Designing a nanobody against ATP synthase subunit delta

The target is ATP synthase subunit delta from Chloroflexota: MAQRVSGKRYAQAIFELALREEQLEPWSAQLEMASGILQDEEFSAFLKHAEVPVDQKIRSIGAVLGSLHPLVRNMIDVLVSRGLVDLLPDIREAYVELLDQHAGRQRVGVTSAVELDQPEVDRIAGFVAGLIQKEVVISTQVDESILGGVVIQIGDQLLDGSTRTRLEGLRNRLHSGELTLGS

The starting nanobody, numbered sequentially along its chain: QVQLQESGGGLVQAGGSLRLSCTASGRTFSISAMGWFRQAPGKEREFVATVLTYSGNPDYADSVKGRFTISRDNAKNTVYLQMNSLKPEDTAVYYCAAFSFYPALSYGNYDYWGQGTQVTVSS

The predicted pose of the binder on its target:
Amino acid sequence: MAQRVSGKRYAQAIFELALREEQLEPWSAQLEMASGILQDEEFSAFLKHAEVPVDQKIRSIGAVLGSLHPLVRNMIDVLVSRGLVDLLPDIREAYVELLDQHAGRQRVGVTSAVELDQPEVDRIAGFVAGLIQKEVVISTQVDESILGGVVIQIGDQLLDGSTRTRLEGLRNRLHSGELTLGS
Amino acid sequence: QVQLQESGGGLVQAGGSLRLSCTASGRTFSISAMGWFRQAPGKEREFVATVLTYSGNPDYADSVKGRFTISRDNAKNTVYLQMNSLKPEDTAVYYCAAFSFYPALSYGNYDYWGQGTQVTVSS
Repeated sequence: MAQRVSGKRYAQAIFELALREEQLEPWSAQLEMASGILQDEEFSAFLKHAEVPVDQKIRSIGAVLGSLHPLVRNMIDVLVSRGLVDLLPDIREAYVELLDQHAGRQRVGVTSAVELDQPEVDRIAGFVAGLIQKEVVISTQVDESILGGVVIQIGDQLLDGSTRTRLEGLRNRLHSGELTLGS
Repeated sequence: QVQLQESGGGLVQAGGSLRLSCTASGRTFSISAMGWFRQAPGKEREFVATVLTYSGNPDYADSVKGRFTISRDNAKNTVYLQMNSLKPEDTAVYYCAAFSFYPALSYGNYDYWGQGTQVTVSS
């Protein structure tokens, strides 16, 4: 199994270059776009094919991902030449974590039985941001198997926020020091 | 083995629009992506846009994002480039390209190119 540490090392290296180039957000977008294109079943199979010369694989990156910044392109070419293209999604995820940490943003997962509308997401975001004193990035997930309410994950902490009253009770416990929230 | 025919080029005033078309014929079952490249006089050929056949995921050069849209009609083996808000800097010969990702063991050709169509944007 390719180790999580390997993807994180690539992400750290490209993040440090992006920081020096003042390209943190543009390169995040490029990694996302490249990850999506490389997930194409046919393209992925081509890049993994043992009988395709490596130089042709690298040429195809330039043809299909022609918008890439040269330094981002260089990393992807290295992944292709080493047979490691499957690491790119992990690299992108680790890069976004570094970007959020650098920007002072906390990632927050919200799971609900039915899809939340934008005003509900905004209310949850505002509540959690006030609770942890950080800007938050909300990702939503629908899980019809939950019995009710909204489950909020902040780092390693899981909050069962089914009502305002329950969330307010959690706020009180955080002020008393009974709970520790990640970052 | 794959032949590409471009159409839709011409002369247009700045701010105007053009739509380029490129139809593939021959062994089209092997085409995995199609796209557009352009070459202005005295410059190297540069990437404009591509689209994957299966997923439809596109990529655009920064210089054309928001102004150009690539699309594909798989039934007609045709790719389109809608060019809006054209600038004199967009003046170039536009080449259609098709890319095959199917590895034939002795097959030497992974890309195919059209003959180009002139786009001229006047001030």

Every structure here is a prediction, and every outcome is computed from those structures rather than measured.

1. The first variant puts arginine in place of Tyr54 and tyrosine in place of Asn57, both in the binder's CDR2 loop, and is expected to help. Tyr54 has no stable partner, whereas arginine just grazes target Glu42. Position 57 trades a hydrogen bond to the backbone of target Gly36 for packing against Gly36 and Ile37. Charge attraction, better coverage of that helix, or both could explain the gain. This variant becomes the current lead.

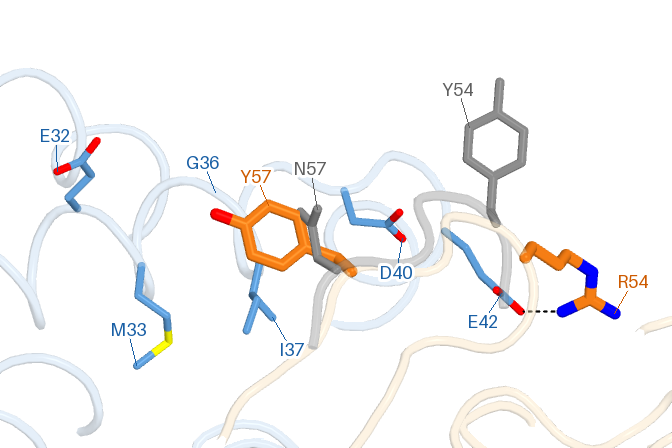
Tyrosine in place of Asn57 and arginine in place of Tyr54, with old side chains gray, new ones orange, and target residues, including Gly36, Ile37 and Glu42, blue. Here and below, any dashes link polar atoms that lie close in one sampled model; the description keeps to bonds found in a majority of the models.

2. Tyrosine in place of Ser55 and methionine in place of Asp59, again in CDR2, are computed to be strongly unfavorable. Tyrosine keeps serine's hydrogen bond to target Asp40. Methionine lies against target Met33 and Leu65 but cannot reproduce aspartate's hydrogen bonds to the target loop at Gly66 and Ser67. Binder Thr50 also shifts its hydrogen bond from the backbone of target Val64 to Ala63. The lost loop bonds are a plausible cause, and neither change is kept.

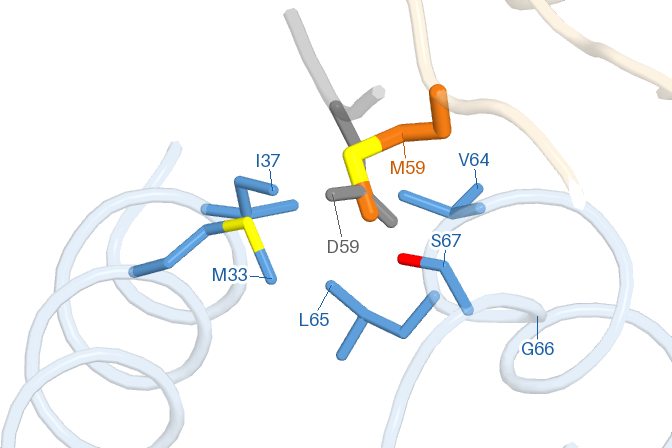
Methionine in place of Asp59, with target Met33, Leu65, Gly66 and Ser67.

3. With aspartate in place of Ser32 in CDR1 and phenylalanine in place of Tyr57, little difference is expected. Phenylalanine covers target Gly36 and Ile37 as tyrosine does, suggesting that the hydroxyl is dispensable. Position 32 loses its hydrogen bond to target Glu42, while binder Pro103 picks up contact with target Gln56. These effects may be small or may cancel. The current lead stays.

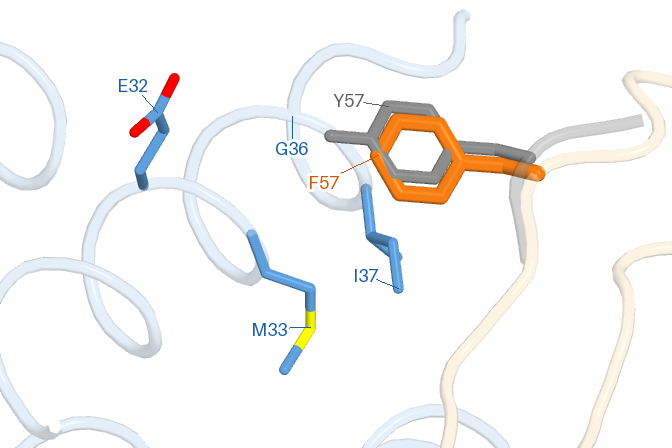
Phenylalanine in place of Tyr57, with target Gly36 and Ile37.

4. Histidine in place of Leu52 in CDR2, together with tryptophan in place of Phe101 in CDR3, is expected to hurt badly. In the current lead, Leu52 rests against target Asp40, and Phe101 sits among target Phe43, Phe46, Ser60 and Val64. That largely hydrophobic patch may lack room for tryptophan, or polar histidine may substitute poorly for leucine. The variant cannot be placed reliably on the target, so its contacts are unknown. It is dropped.

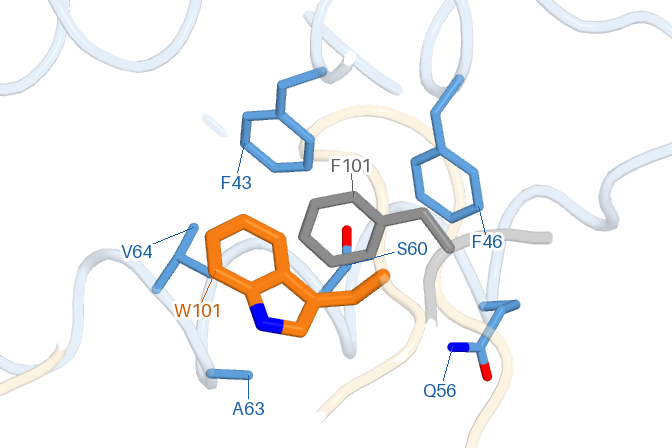
Tryptophan in place of Phe101, overlaid on the earlier pose, with target Phe43, Phe46 and Val64.

5. The next variant carries tyrosine in place of Thr50 in CDR2 and glutamine in place of Asp111 in CDR3, and is computed to be highly unfavorable. Thr50 normally hydrogen-bonds to the backbone of target Val64, and Asp111 forms a salt bridge with target Arg59. No trustworthy arrangement emerges for the variant, but a bulky ring could crowd that backbone, and neutral glutamine cannot form a salt bridge. The current lead is retained.

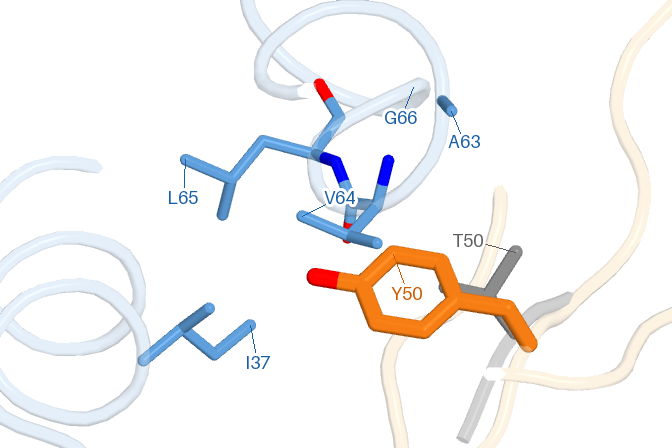
Tyrosine in place of Thr50, overlaid on the earlier pose, with target Ala63, Val64 and Leu65.

6. Glutamate in place of Tyr102, alone in CDR3, is computed to be about neutral. The tyrosine leans on target Glu42, while glutamate finds no lasting partner, as might be expected near another acid. Binder Pro103 gains contact with target His49. The ring's packing therefore seems modest in value or replaceable here. The change is not carried forward.

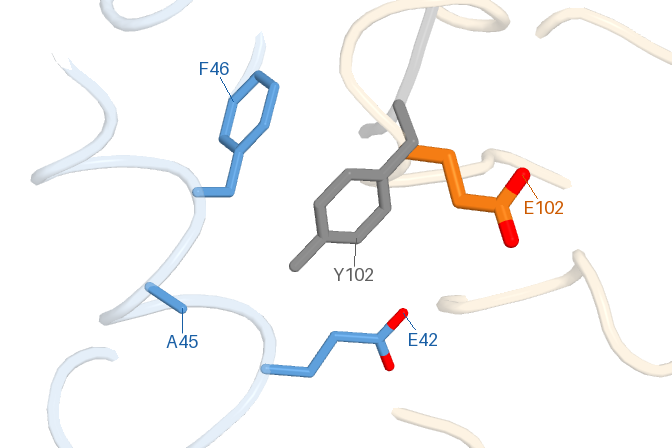
Glutamate in place of Tyr102, with target Glu42, Ala45 and Phe46.

7. Putting leucine in place of Arg54 and tryptophan in place of CDR3's Phe99 is expected to hurt greatly. In the current lead, Arg54 only brushes target Glu42, while Phe99 lies against target Ala63. A larger ring may not fit so close to the helix, although losing the positive charge could also matter. The variant's placement is too uncertain to tell, and both changes are discarded.

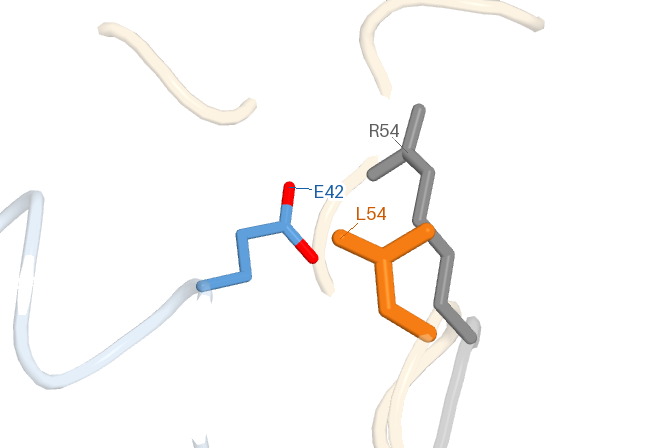
Leucine in place of Arg54, overlaid on the earlier pose, with target Glu42.

8. On its own, leucine in place of Ser55 is computed to be unfavorable. Serine hydrogen-bonds to target Asp40, whereas leucine can only press against it, and binder Leu52 loses its contact with that aspartate. New contacts from binder Tyr102 and Pro103 evidently do not compensate. The likely lesson is that this carboxylate prefers a hydrogen-bond donor to a hydrocarbon neighbor, and Ser55 stays.

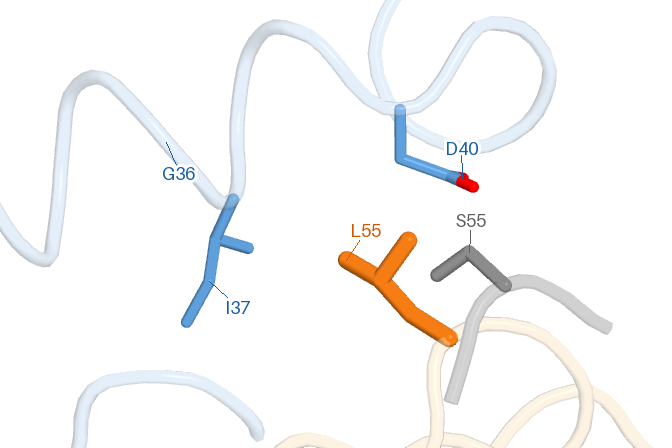
Leucine in place of Ser55, with target Gly36, Ile37 and Asp40.

9. Leucine in place of Thr53 in CDR2 and glutamate in place of Asp111 are computed to be favorable. Neither residue at position 53 touches the target consistently. Glutamate preserves the salt bridge to target Arg59, and binder Tyr102 gains a hydrogen bond to target Glu42. The longer acid may reach its partner more comfortably, or leucine may influence the loop's shape, but their contributions cannot be separated. Both enter the current lead.

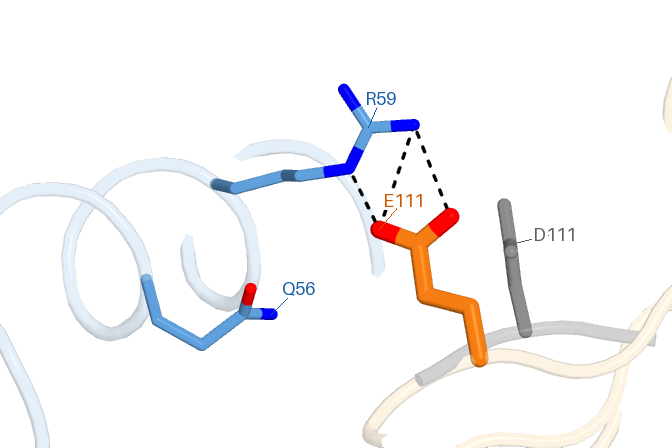
Glutamate in place of Asp111, with target Gln56 and Arg59.

10. Asparagine in place of Arg54 is expected neither to help nor to hurt. In the current lead, arginine is now modelled in a salt bridge with target Glu42, and asparagine offers a hydrogen bond to the same residue. A neutral polar group apparently serves about as well as a positive charge. Arginine is retained.

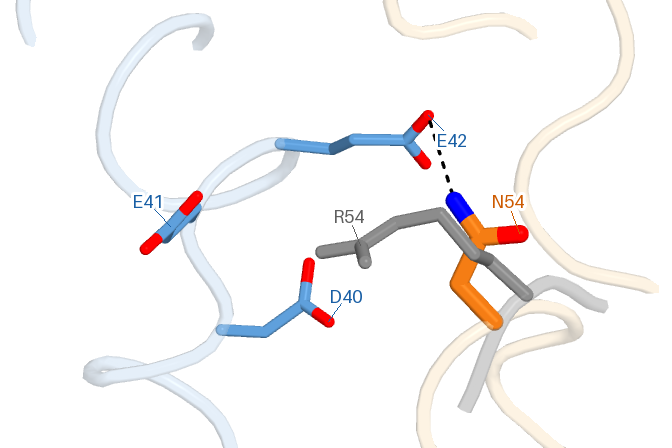
Asparagine in place of Arg54, with target Asp40, Glu41 and Glu42.

11. A variant with serine in place of Leu52 and phenylalanine in place of Tyr102 is expected to hurt severely. Serine lacks the bulk that leucine sets against target Asp40, and phenylalanine lacks the hydroxyl that bonds to target Glu42. No dependable complex is predicted. The earlier tolerance of glutamate at position 102 casts suspicion on the loss of Leu52, without isolating it. The current lead stands.

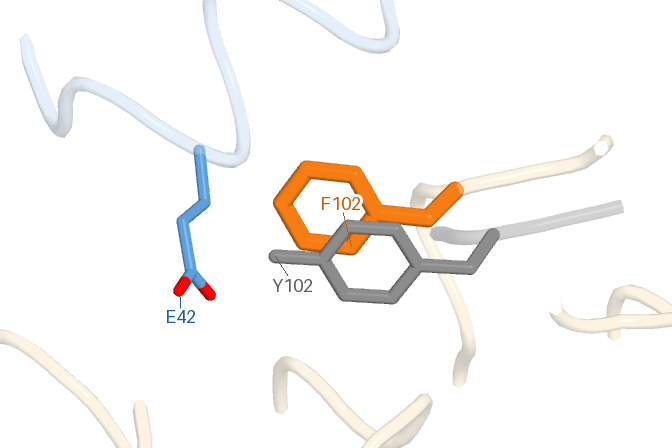
Phenylalanine in place of Tyr102, with target Glu42.

12. Proline in place of Phe101, combined with aspartate in place of Glu111, is computed to be very unfavorable. In the current lead, Phe101 contacts target Glu42, Phe43, Phe46 and Val64, while Glu111 pairs with target Arg59. The variant's own contacts cannot be assigned with confidence. Since aspartate makes that salt bridge in earlier designs, the likelier cause is proline, which removes the aromatic ring and constrains the CDR3 backbone. Neither change is adopted.

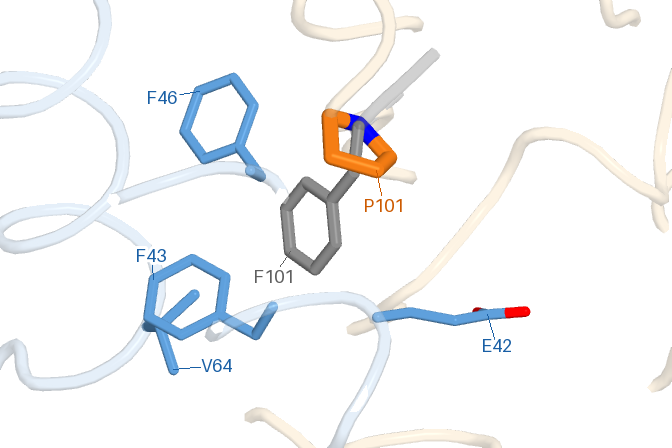
Proline in place of Phe101, with target Glu42, Phe43, Phe46 and Val64.

13. As a single change, leucine in place of Tyr57 is expected to help. Tyrosine spans target Gly36 and Ile37, whereas leucine contacts only Ile37, and the hydrogen bond from binder Ser55 to target Asp40 reappears. A smaller hydrophobic side chain may fit this helix better and let its neighbor settle, even though it touches fewer residues. This variant becomes the current lead.

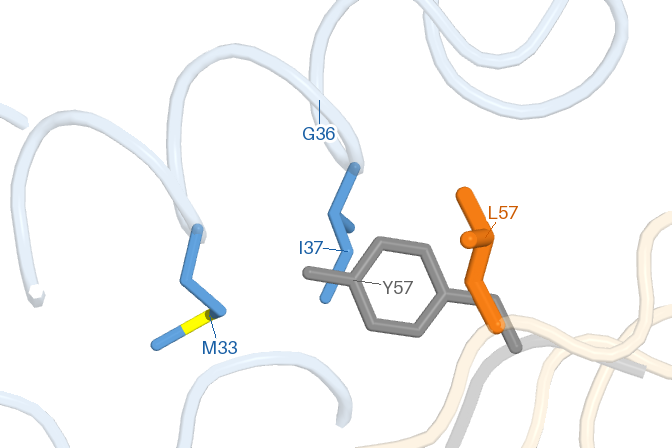
Leucine in place of Tyr57, with target Met33, Gly36 and Ile37.

14. Pairing phenylalanine in place of Leu57 with isoleucine in place of Glu111 is computed to be strongly unfavorable. The ring adds target Gly36 to the Ile37 contact, but binder Ser55 loses its bond to target Asp40, and binder Asp59 loses packing against target Leu65 and Ser67. Isoleucine gives up the salt bridge to target Arg59 and gains no steady contact. Both changes may contribute, and neither is kept.

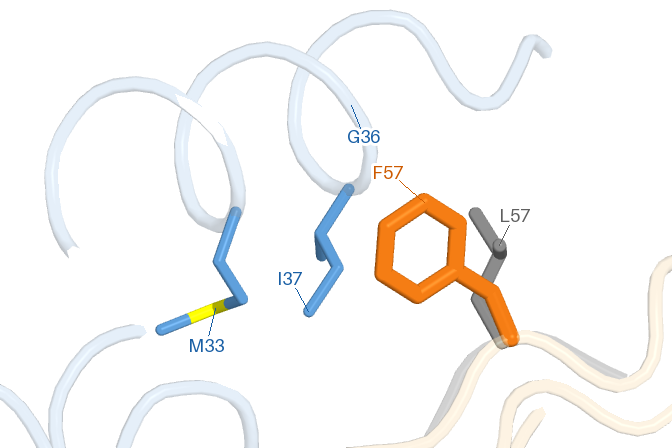
Phenylalanine in place of Leu57, with target Met33, Gly36 and Ile37.

15. Leucine in place of Arg54 and aspartate in place of Glu111 are expected to hurt substantially. The binder is modelled in a different pose. Position 54 leaves its light contacts with target Glu41 and Glu42 to lie against Leu19 and Arg20, with a backbone hydrogen bond to Glu16. Position 111 pairs with target Arg9 instead of Arg59. These new contacts may signal weaker support for the original placement rather than a useful second site. The current lead is unchanged.

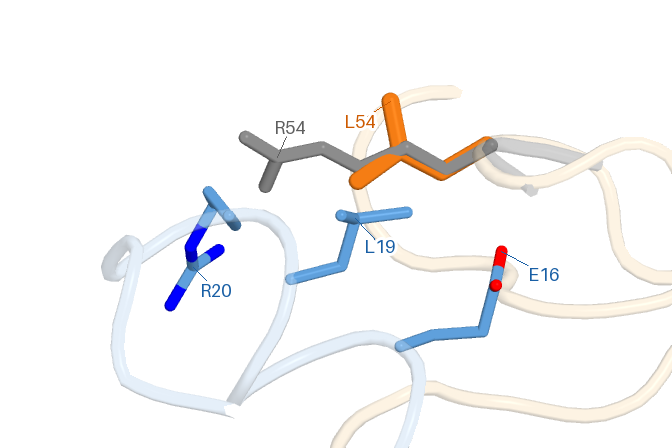
Leucine in place of Arg54, with the earlier binder overlaid on the new pose beside target Glu16, Leu19 and Arg20.

The best design overall is variant 13, which carries Leu53, Arg54, Leu57 and Glu111 and is computed to be far more favorable than the start: QVQLQESGGGLVQAGGSLRLSCTASGRTFSISAMGWFRQAPGKEREFVATVLLRSGLPDYADSVKGRFTISRDNAKNTVYLQMNSLKPEDTAVYYCAAFSFYPALSYGNYEYWGQGTQVTVSS

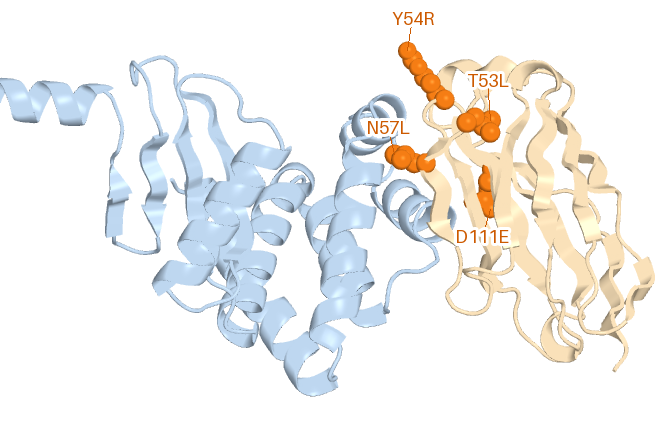
The final complex, with the target pale blue, the binder pale orange, and side chains that differ from the start as orange spheres.

The predictions favor a binder that combines closely fitted hydrophobic groups with specific polar contacts. In CDR3, that means Phe101 against target Phe43, Phe46 and Val64, supported by binder Phe99 on target Ala63 and binder Tyr110 on target Phe46 and Gln56. An acid at position 111 meets target Arg59, with glutamate favored when accompanied by Leu53 in the binder.

In CDR2, they favor leucine over tyrosine at position 57, facing target Ile37, and Leu52 and Ser55 beside target Asp40. Binder Thr50 and Asp59 supply hydrogen bonds along the target stretch from Val64 to Ser67. Position 54 accepts either arginine or asparagine near target Glu42, and positions 32 and 102 appear to allow some variation.

The clearest single change to avoid is leucine at position 55. On the less direct evidence of paired changes, the predictions also discourage enlarging binder residues 50, 99 or 101, removing the ring at 101, making 52 polar or 54 nonpolar, and giving up the acids at 59 and 111.